# Editing a nanobody against the scabies mite MSS4-like protein

An exposed strand poses a mixed chemical problem for a binder. Its backbone offers hydrogen bonds that depend on close alignment, while the side chains around it, some oily and some charged, each need a compatible neighbour. The site studied here, on the guanine nucleotide exchange factor MSS4-like protein of *Sarcoptes scabiei*, combined such a strand with a short helix and loops bearing acidic residues.

The binder was a nanobody of 126 residues, and a script chose the edits, applying each trial to the running best. All structures and binding outcomes came from a predictive model, and none was measured.

Target sequence: MAEPEEICEDPPLKFEVNDAGKNAINVYCKIPGCKSLVFLADCALLEQYERVLPIDKTETLVKRFWRIDNMYQFENVSFTQEADTKDGKIKYLACCDCEYGPIGFQDLDTKICYVACDRVCYADCSSR

Starting nanobody: QVQLVESGGGLVQPGGSLRLSCAASGSDLSINDTGWYRQAPGKQRELVAHIFSFGDTDYADSVKGRFTISRDNAKNTVYLQMNSLKPEDTAVYYCNENKPKSPGRYVIRKDGGDSWGQGTQVTVSS

Numbering runs sequentially along each chain and follows no antibody scheme. In the starting model, the nanobody's third binding loop, CDR3, paired its backbone with target E75, V77 and F79 and reached the target loop carrying C96, D97 and E99. CDR2 and nearby framework residues met target M71, Y72 and Q81.

## Trial 1: Y106->I

Binder Y106, in CDR3, packed against target F79 and K91 and hydrogen-bonded to K91, while its backbone bonded to target S78 and F79. As a result of Y106->I, predicted affinity was lost, and the starting design remained the running best.

The variant could not be placed confidently, so its contacts were unknown. A shorter, branched side chain probably could not cover F79 and K91 as a flat ring did.

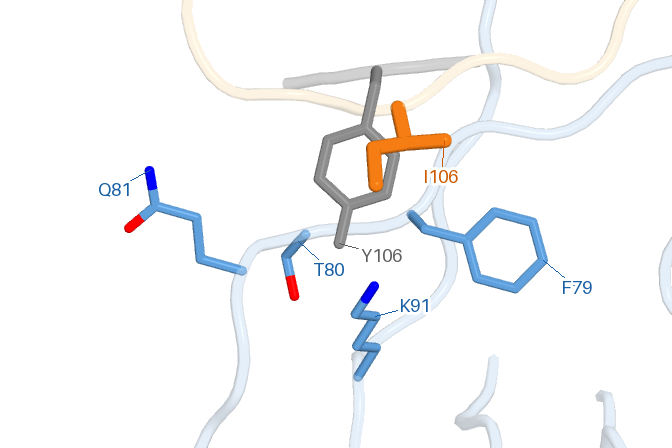
Binder Y106->I near target F79, T80, Q81 and K91, with the old side chain gray, the new one orange and target residues blue. Each close-up shows one of several predicted models, with close polar atoms joined by dashes; the text follows the consensus of the predictions, so the two can differ.

## Trial 2: S102->Y and K110->H

Both edits fell in CDR3. Binder S102 hydrogen-bonded to target E99, and binder K110 held target E75 through backbone pairing, packing and a salt bridge. The variant was predicted to bind less tightly than the running best and was set aside.

No reliable pose emerged. Histidine is shorter than lysine and mostly neutral, so a weakened salt bridge was plausible, although the tyrosine's share could not be separated.

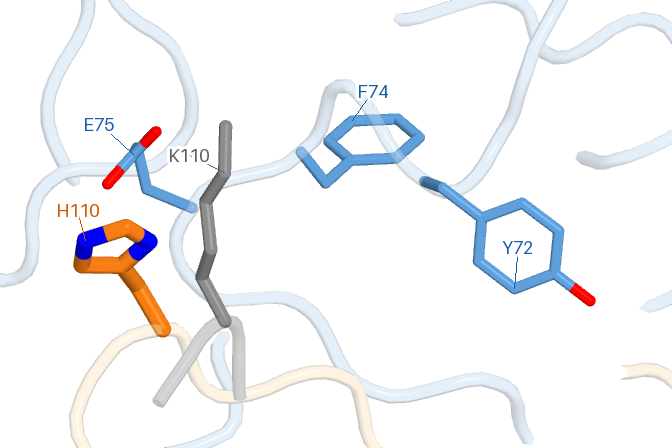
Binder K110->H beside target Y72, F74 and E75.

## Trial 3: R109->V

In CDR3, binder R109 rested on target C96, hydrogen-bonded to its backbone and formed a salt bridge with target D97. The computed binding call for R109->V was a loss, so arginine stayed.

The new complex was too uncertain to inspect. Valine has neither a charge nor a side-chain hydrogen-bond donor, which likely left this acidic loop without a suitable partner.

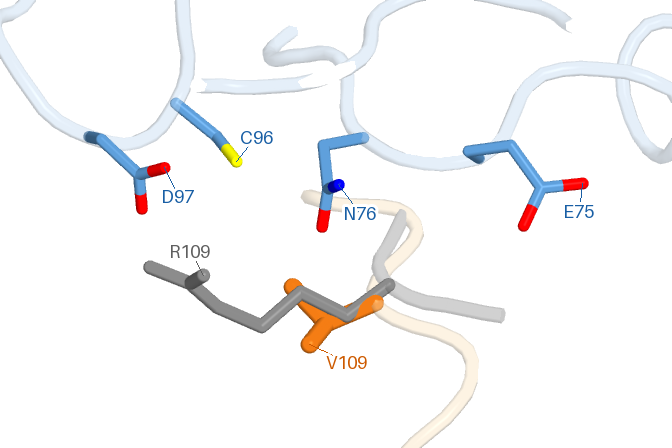
Binder R109->V with target E75, N76, C96 and D97.

## Trial 4: D56->N and R109->F

Binder D56, in CDR2, only grazed target K91, whereas binder R109 engaged target C96 and D97. With D56->N and R109->F, modelled affinity fell, and neither edit was kept.

The model gave no trustworthy arrangement. Phenylalanine offered more bulk than valine but still no charge, consistent with a need for arginine's polar tip. Neutralizing D56 near a lysine may also have contributed.

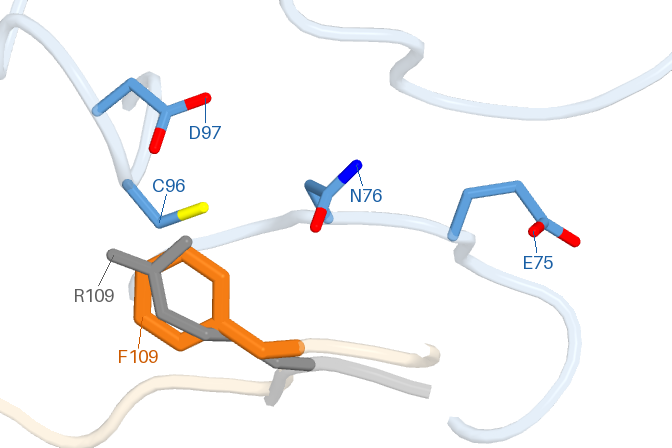
Binder R109->F with target E75, N76, C96 and D97.

## Trial 5: G104->S and K110->R

Within CDR3, binder G104 lightly brushed target Q81, and binder K110 paired with target E75. The complex carrying both edits was expected to be less tight than the running best, which stood.

Without a dependable pose, contacts could not explain the result. Arginine preserved the positive charge, so either its different shape fitted poorly or serine restricted a bend that glycine allowed.

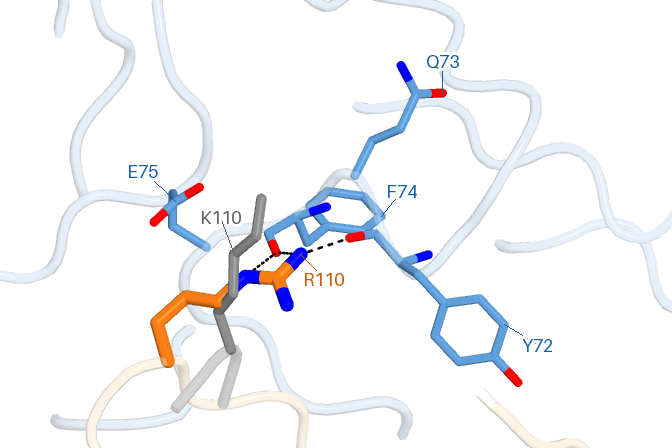
Binder K110->R near target Y72, Q73, F74 and E75.

## Trial 6: V107->R

Binder V107, in CDR3, nestled against target S78 on the strand and C96 in the neighbouring loop. The predicted binding call for V107->R was a loss, and valine was retained.

The variant's placement was unresolved. A long, charged side chain was probably hard to accommodate where a compact hydrophobic one had sat, even with acidic residues nearby.

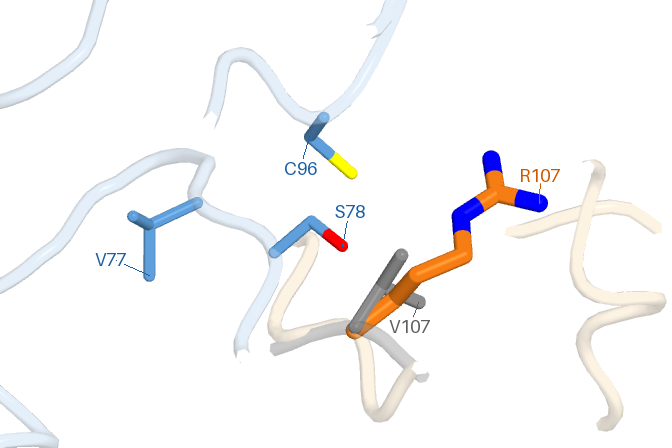
Binder V107->R beside target V77, S78 and C96.

## Trial 7: S102->G and K110->L

These CDR3 edits replaced binder S102, which bonded to target E99, and binder K110, the partner of target E75. As a result of the pair, predicted affinity was lost, and both were discarded.

No convincing complex was obtained. Leucine could mimic lysine's hydrocarbon stem but not its salt bridge, while glycine may have loosened the loop. Either could have accounted for the loss.

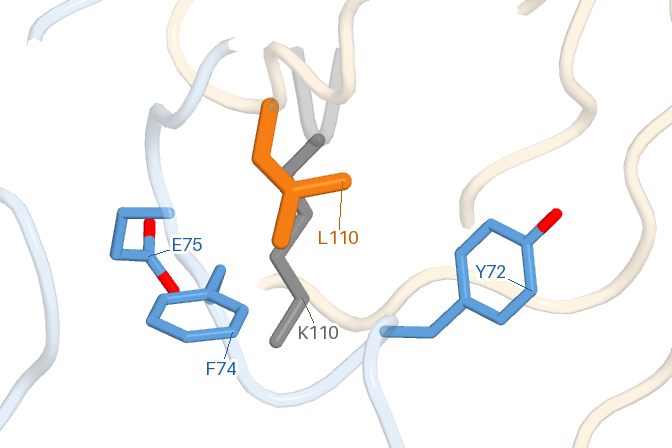
Binder K110->L near target Y72, F74 and E75.

## Trial 8: R109->S

This edit put a small polar residue in place of binder R109, the CDR3 contact with target C96 and D97. The R109->S variant was modelled as binding less tightly than the running best and was dropped.

Its binding geometry remained uncertain. Alongside the valine and phenylalanine variants, it suggested that arginine's reach and positive charge mattered more than polarity or bulk alone.

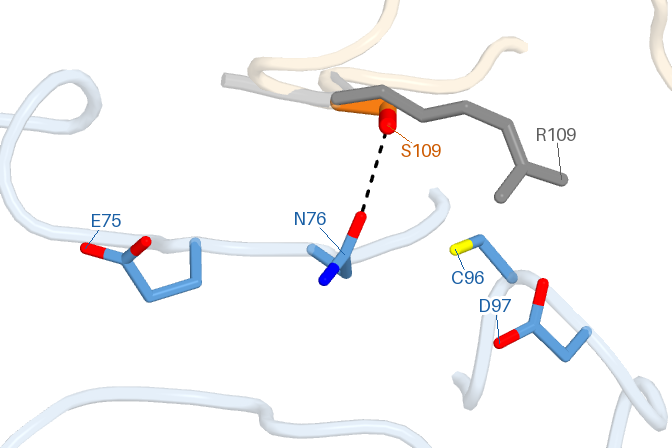
Binder R109->S with target E75, N76, C96 and D97.

## Trial 9: R105->P and I108->V

In CDR3, binder R105 lay against target T80 and E99. Binder I108 touched target M71, V77 and F79 and paired its backbone with V77. The computed call for these edits was a loss of binding, leaving the starting design in place.

The model did not settle on a pose. Proline may have constrained the backbone next to the paired stretch, and valine, one carbon smaller than isoleucine, may have underfilled a hydrophobic patch.

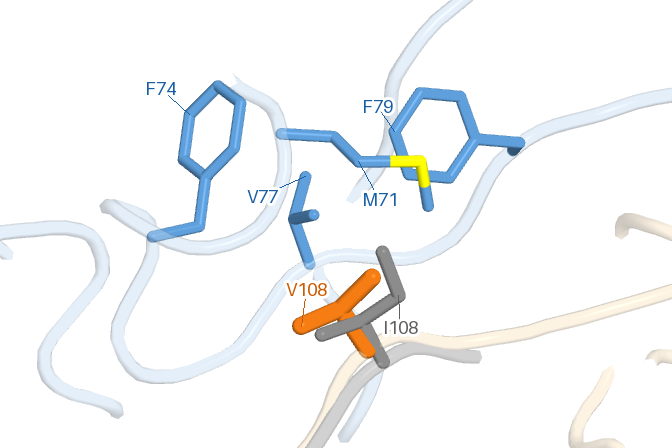
Binder I108->V among target M71, F74, V77 and F79.

## Trial 10: S102->F and R105->G

Binder S102 and R105, both in CDR3, shared target E99 as a partner, and R105 also leaned on target T80. As a result of S102->F and R105->G, predicted affinity was gained, and the variant became the running best.

Binder F102 traded the serine's hydrogen bonds for packing against target S78, T80 and A94, while G105 only skimmed target F79, T80 and Q81. New hydrogen bonds joined the binder's G104 backbone to target K91 and binder Y106 to target Q106. Binder K101 lost its bond to the target D97 backbone, and binder V107 lost its packing with target S78.

The ring probably buried useful surface while glycine let the loop resettle, but neither edit was tested alone.

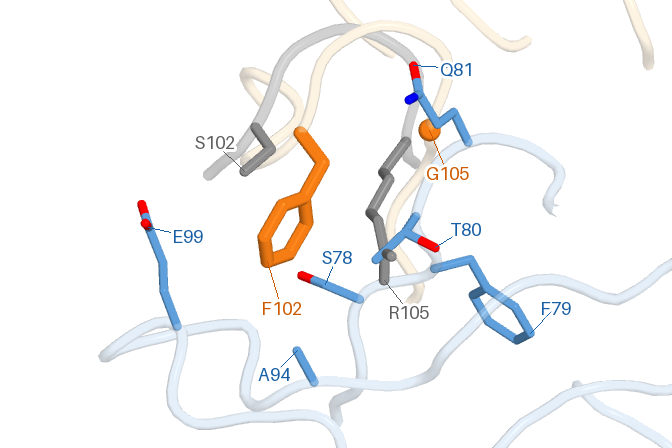
Binder S102->F and R105->G near target S78, T80, A94 and E99, with the old binder laid onto the new pose.

## Trial 11: D58->F and Y106->F

Binder D58, in CDR2, now sat against target Y72. Binder Y106, in CDR3, covered target M71, F79 and K91, paired with the F79 backbone and hydrogen-bonded to target Q106. The doubly edited variant was predicted to bind more tightly than the running best, and both edits were carried forward.

Binder F58 still met target Y72, and F106 kept the packing and backbone pairing while giving up the bond to target Q106. Binder V107 regained target S78. The hydroxyl thus seemed dispensable, and a ring may have suited Y72 better than a carboxylate, which is costly to withdraw from water. The credit could not be divided.

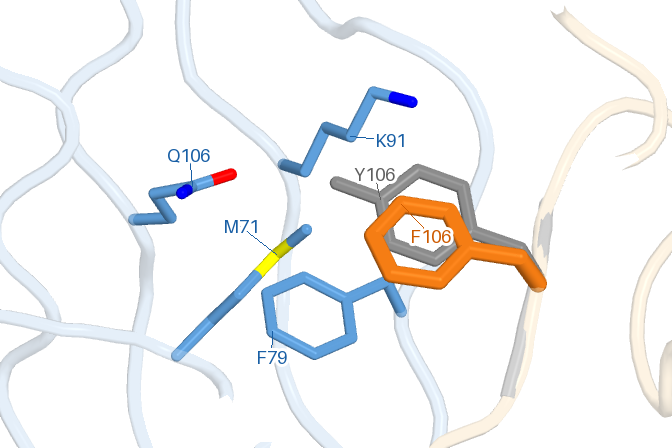
Binder Y106->F with target M71, F79, K91 and Q106.

## Trial 12: G104->S and G105->R

These adjacent CDR3 glycines made only glancing contacts, binder G104 with target T80, Q81 and K91, and binder G105 with target F79, T80 and Q81. The predicted binding call for the pair was a large loss, so both glycines stayed.

No credible pose was available to explain it. Glycine permits backbone angles that other residues resist, and the rearranged loop may have needed that freedom or lacked room for side chains. A residue can matter while touching very little.

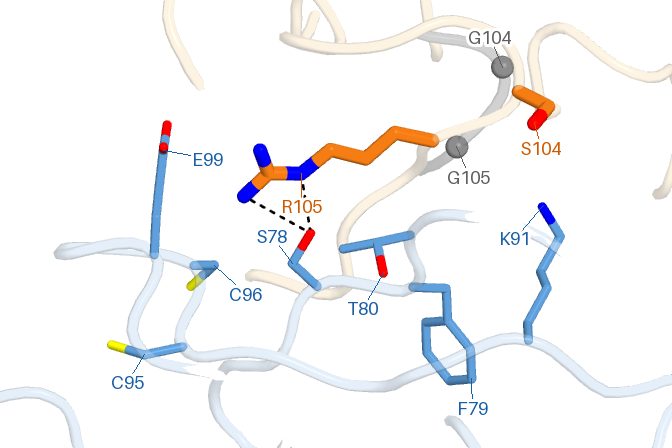
Binder G105->R and G104->S near target S78, F79, T80, K91, C96 and E99.

## Trial 13: I108->W

In the running best, CDR3 residue I108 packed against target Y72, F74 and V77 and paired with the V77 backbone. As a result of I108->W, predicted affinity rose by a large margin, making this the new running best.

Binder W108 kept the backbone pairing and the packing with target Y72 and F74, and added a hydrogen bond to the F74 backbone. This single edit probably succeeded because indole supplies both a broad aromatic face and an NH donor. The gain came even though binder K110 lost a bond to the target Y72 backbone and binder D111 moved close to the similarly charged target E75.

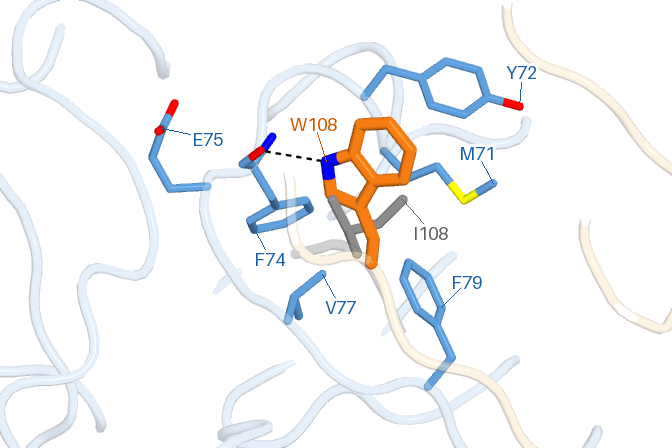
Binder I108->W among target M71, Y72, F74, E75, V77 and F79.

## Trial 14: F58->Y

This edit added a hydroxyl to binder F58, the CDR2 ring resting on target Y72. The F58->Y variant was expected to bind about as tightly as the running best, so phenylalanine remained.

Binder Y58 also lay against target Y72, and binder K110 recovered its bond to that residue's backbone without evident benefit. The shared ring seemed to be the useful feature.

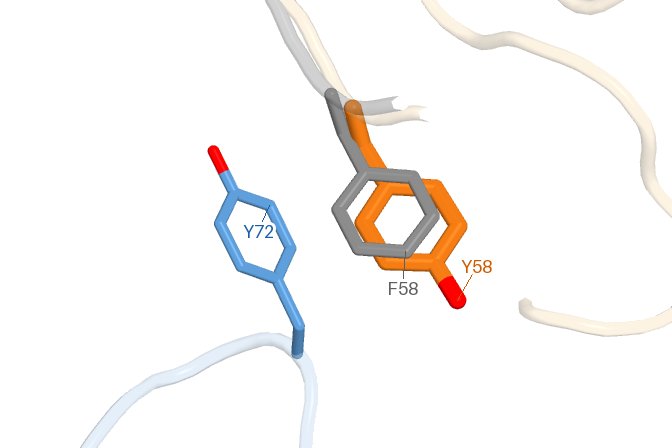
Binder F58->Y beside target Y72.

## Trial 15: F58->A and G104->V

Binder F58, in CDR2, contacted target Y72, while binder G104, in CDR3, just reached target Q81. The computed binding call for these edits was a large loss, and neither was adopted.

The nanobody could not be positioned with confidence. Alanine removed the ring facing Y72, and branched valine may have strained or crowded the CDR3 bend. Either or both could have been responsible.

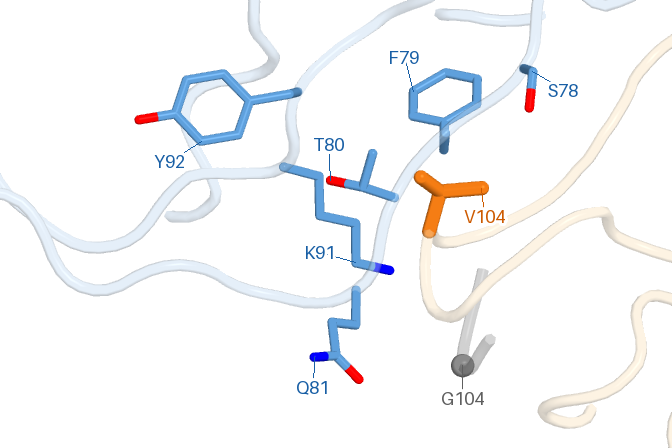
Binder G104->V near target F79, T80, Q81, K91 and Y92, with the variant laid onto the earlier design's pose.

## Trial 16: T57->S and W108->Y

Binder T57, in CDR2, had only marginal contact with target Y72. Binder W108, in CDR3, lay against target Y72 and F74 and bonded to the F74 backbone. With T57->S and W108->Y, modelled affinity was lost, and the running best was unchanged.

Binder S57 stayed peripheral. Y108 preserved the aromatic packing and the pairing with target V77 but lacked the bond to F74. That was the likelier cause, although the serine edit could not be excluded.

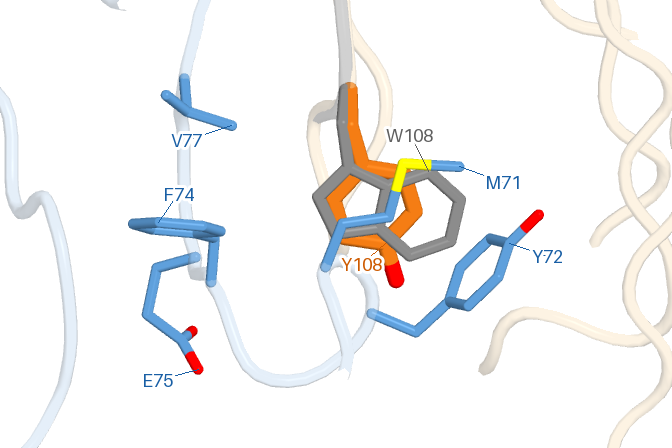
Binder W108->Y with target M71, Y72, F74, E75 and V77.

## Trial 17: F106->M and W108->Y

In CDR3, binder F106 covered target M71, F79 and K91, while binder W108 engaged target Y72, F74 and V77. The variant was predicted to bind less tightly than the running best and was not kept.

Both backbone pairings survived, but binder M106 no longer packed against target K91, and Y108 again missed the bond to target F74. Binder K101 and V107 also lost their packing with target S78. Flexible methionine may have supported the loop less well than a ring, though its effect was not isolated.

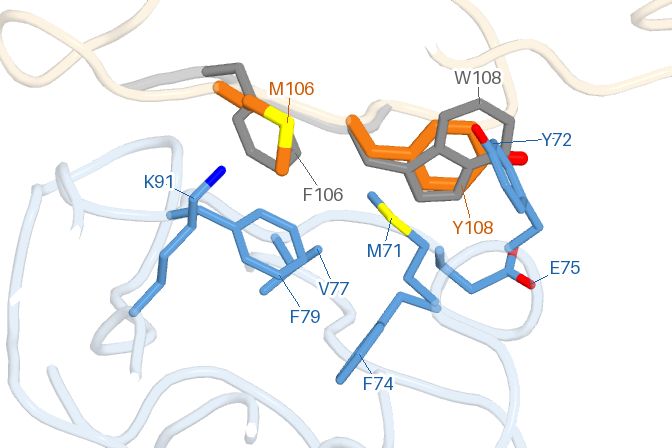
Binder W108->Y and F106->M near target M71, Y72, F74, V77, F79 and K91.

## The overall best and what the target wants

The overall best came from trial 13 and carried D58->F, S102->F, R105->G, Y106->F and I108->W. It was predicted to bind far more tightly than the starting nanobody, with a confidently modelled interface.

Final nanobody: QVQLVESGGGLVQPGGSLRLSCAASGSDLSINDTGWYRQAPGKQRELVAHIFSFGDTFYADSVKGRFTISRDNAKNTVYLQMNSLKPEDTAVYYCNENKPKFPGGFVWRKDGGDSWGQGTQVTVSS

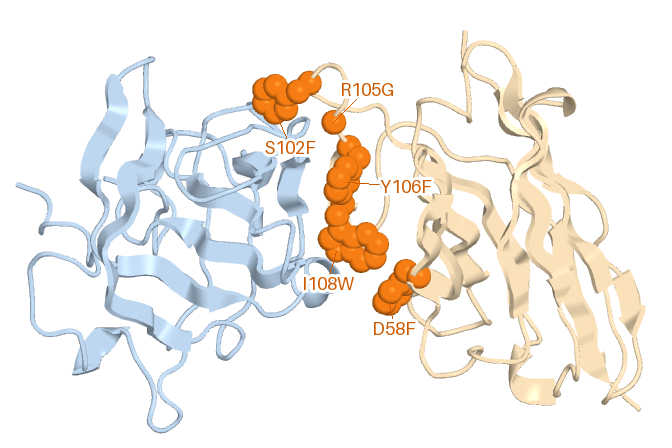
The whole final complex, with the target pale blue, the binder pale orange and side chains that differ from the start as orange spheres.

The predictions favored a CDR3 whose backbone at positions 106, 108 and 110 paired with target F79, V77 and E75. The clearest side-chain preference was tryptophan at binder 108, combining aromatic packing with a hydrogen bond to target F74. Around it, the favored binder had an aromatic ring at 106, compact valine at 107 and arginine at 109 facing target D97.

Evidence from paired edits, and therefore less certain, supported lysine at binder 110 opposite target E75, phenylalanine at binder 102 over target T80 and A94, and glycines at binder 104 and 105. At binder 58, phenylalanine and tyrosine served about equally against target Y72.

The predictions disfavored removing the binder's ring at 106, placing arginine at 107 or giving up the charge at 109. Variants that added a side chain at 104, replaced K110 or exchanged W108 for tyrosine also fared worse, though each carried a second edit.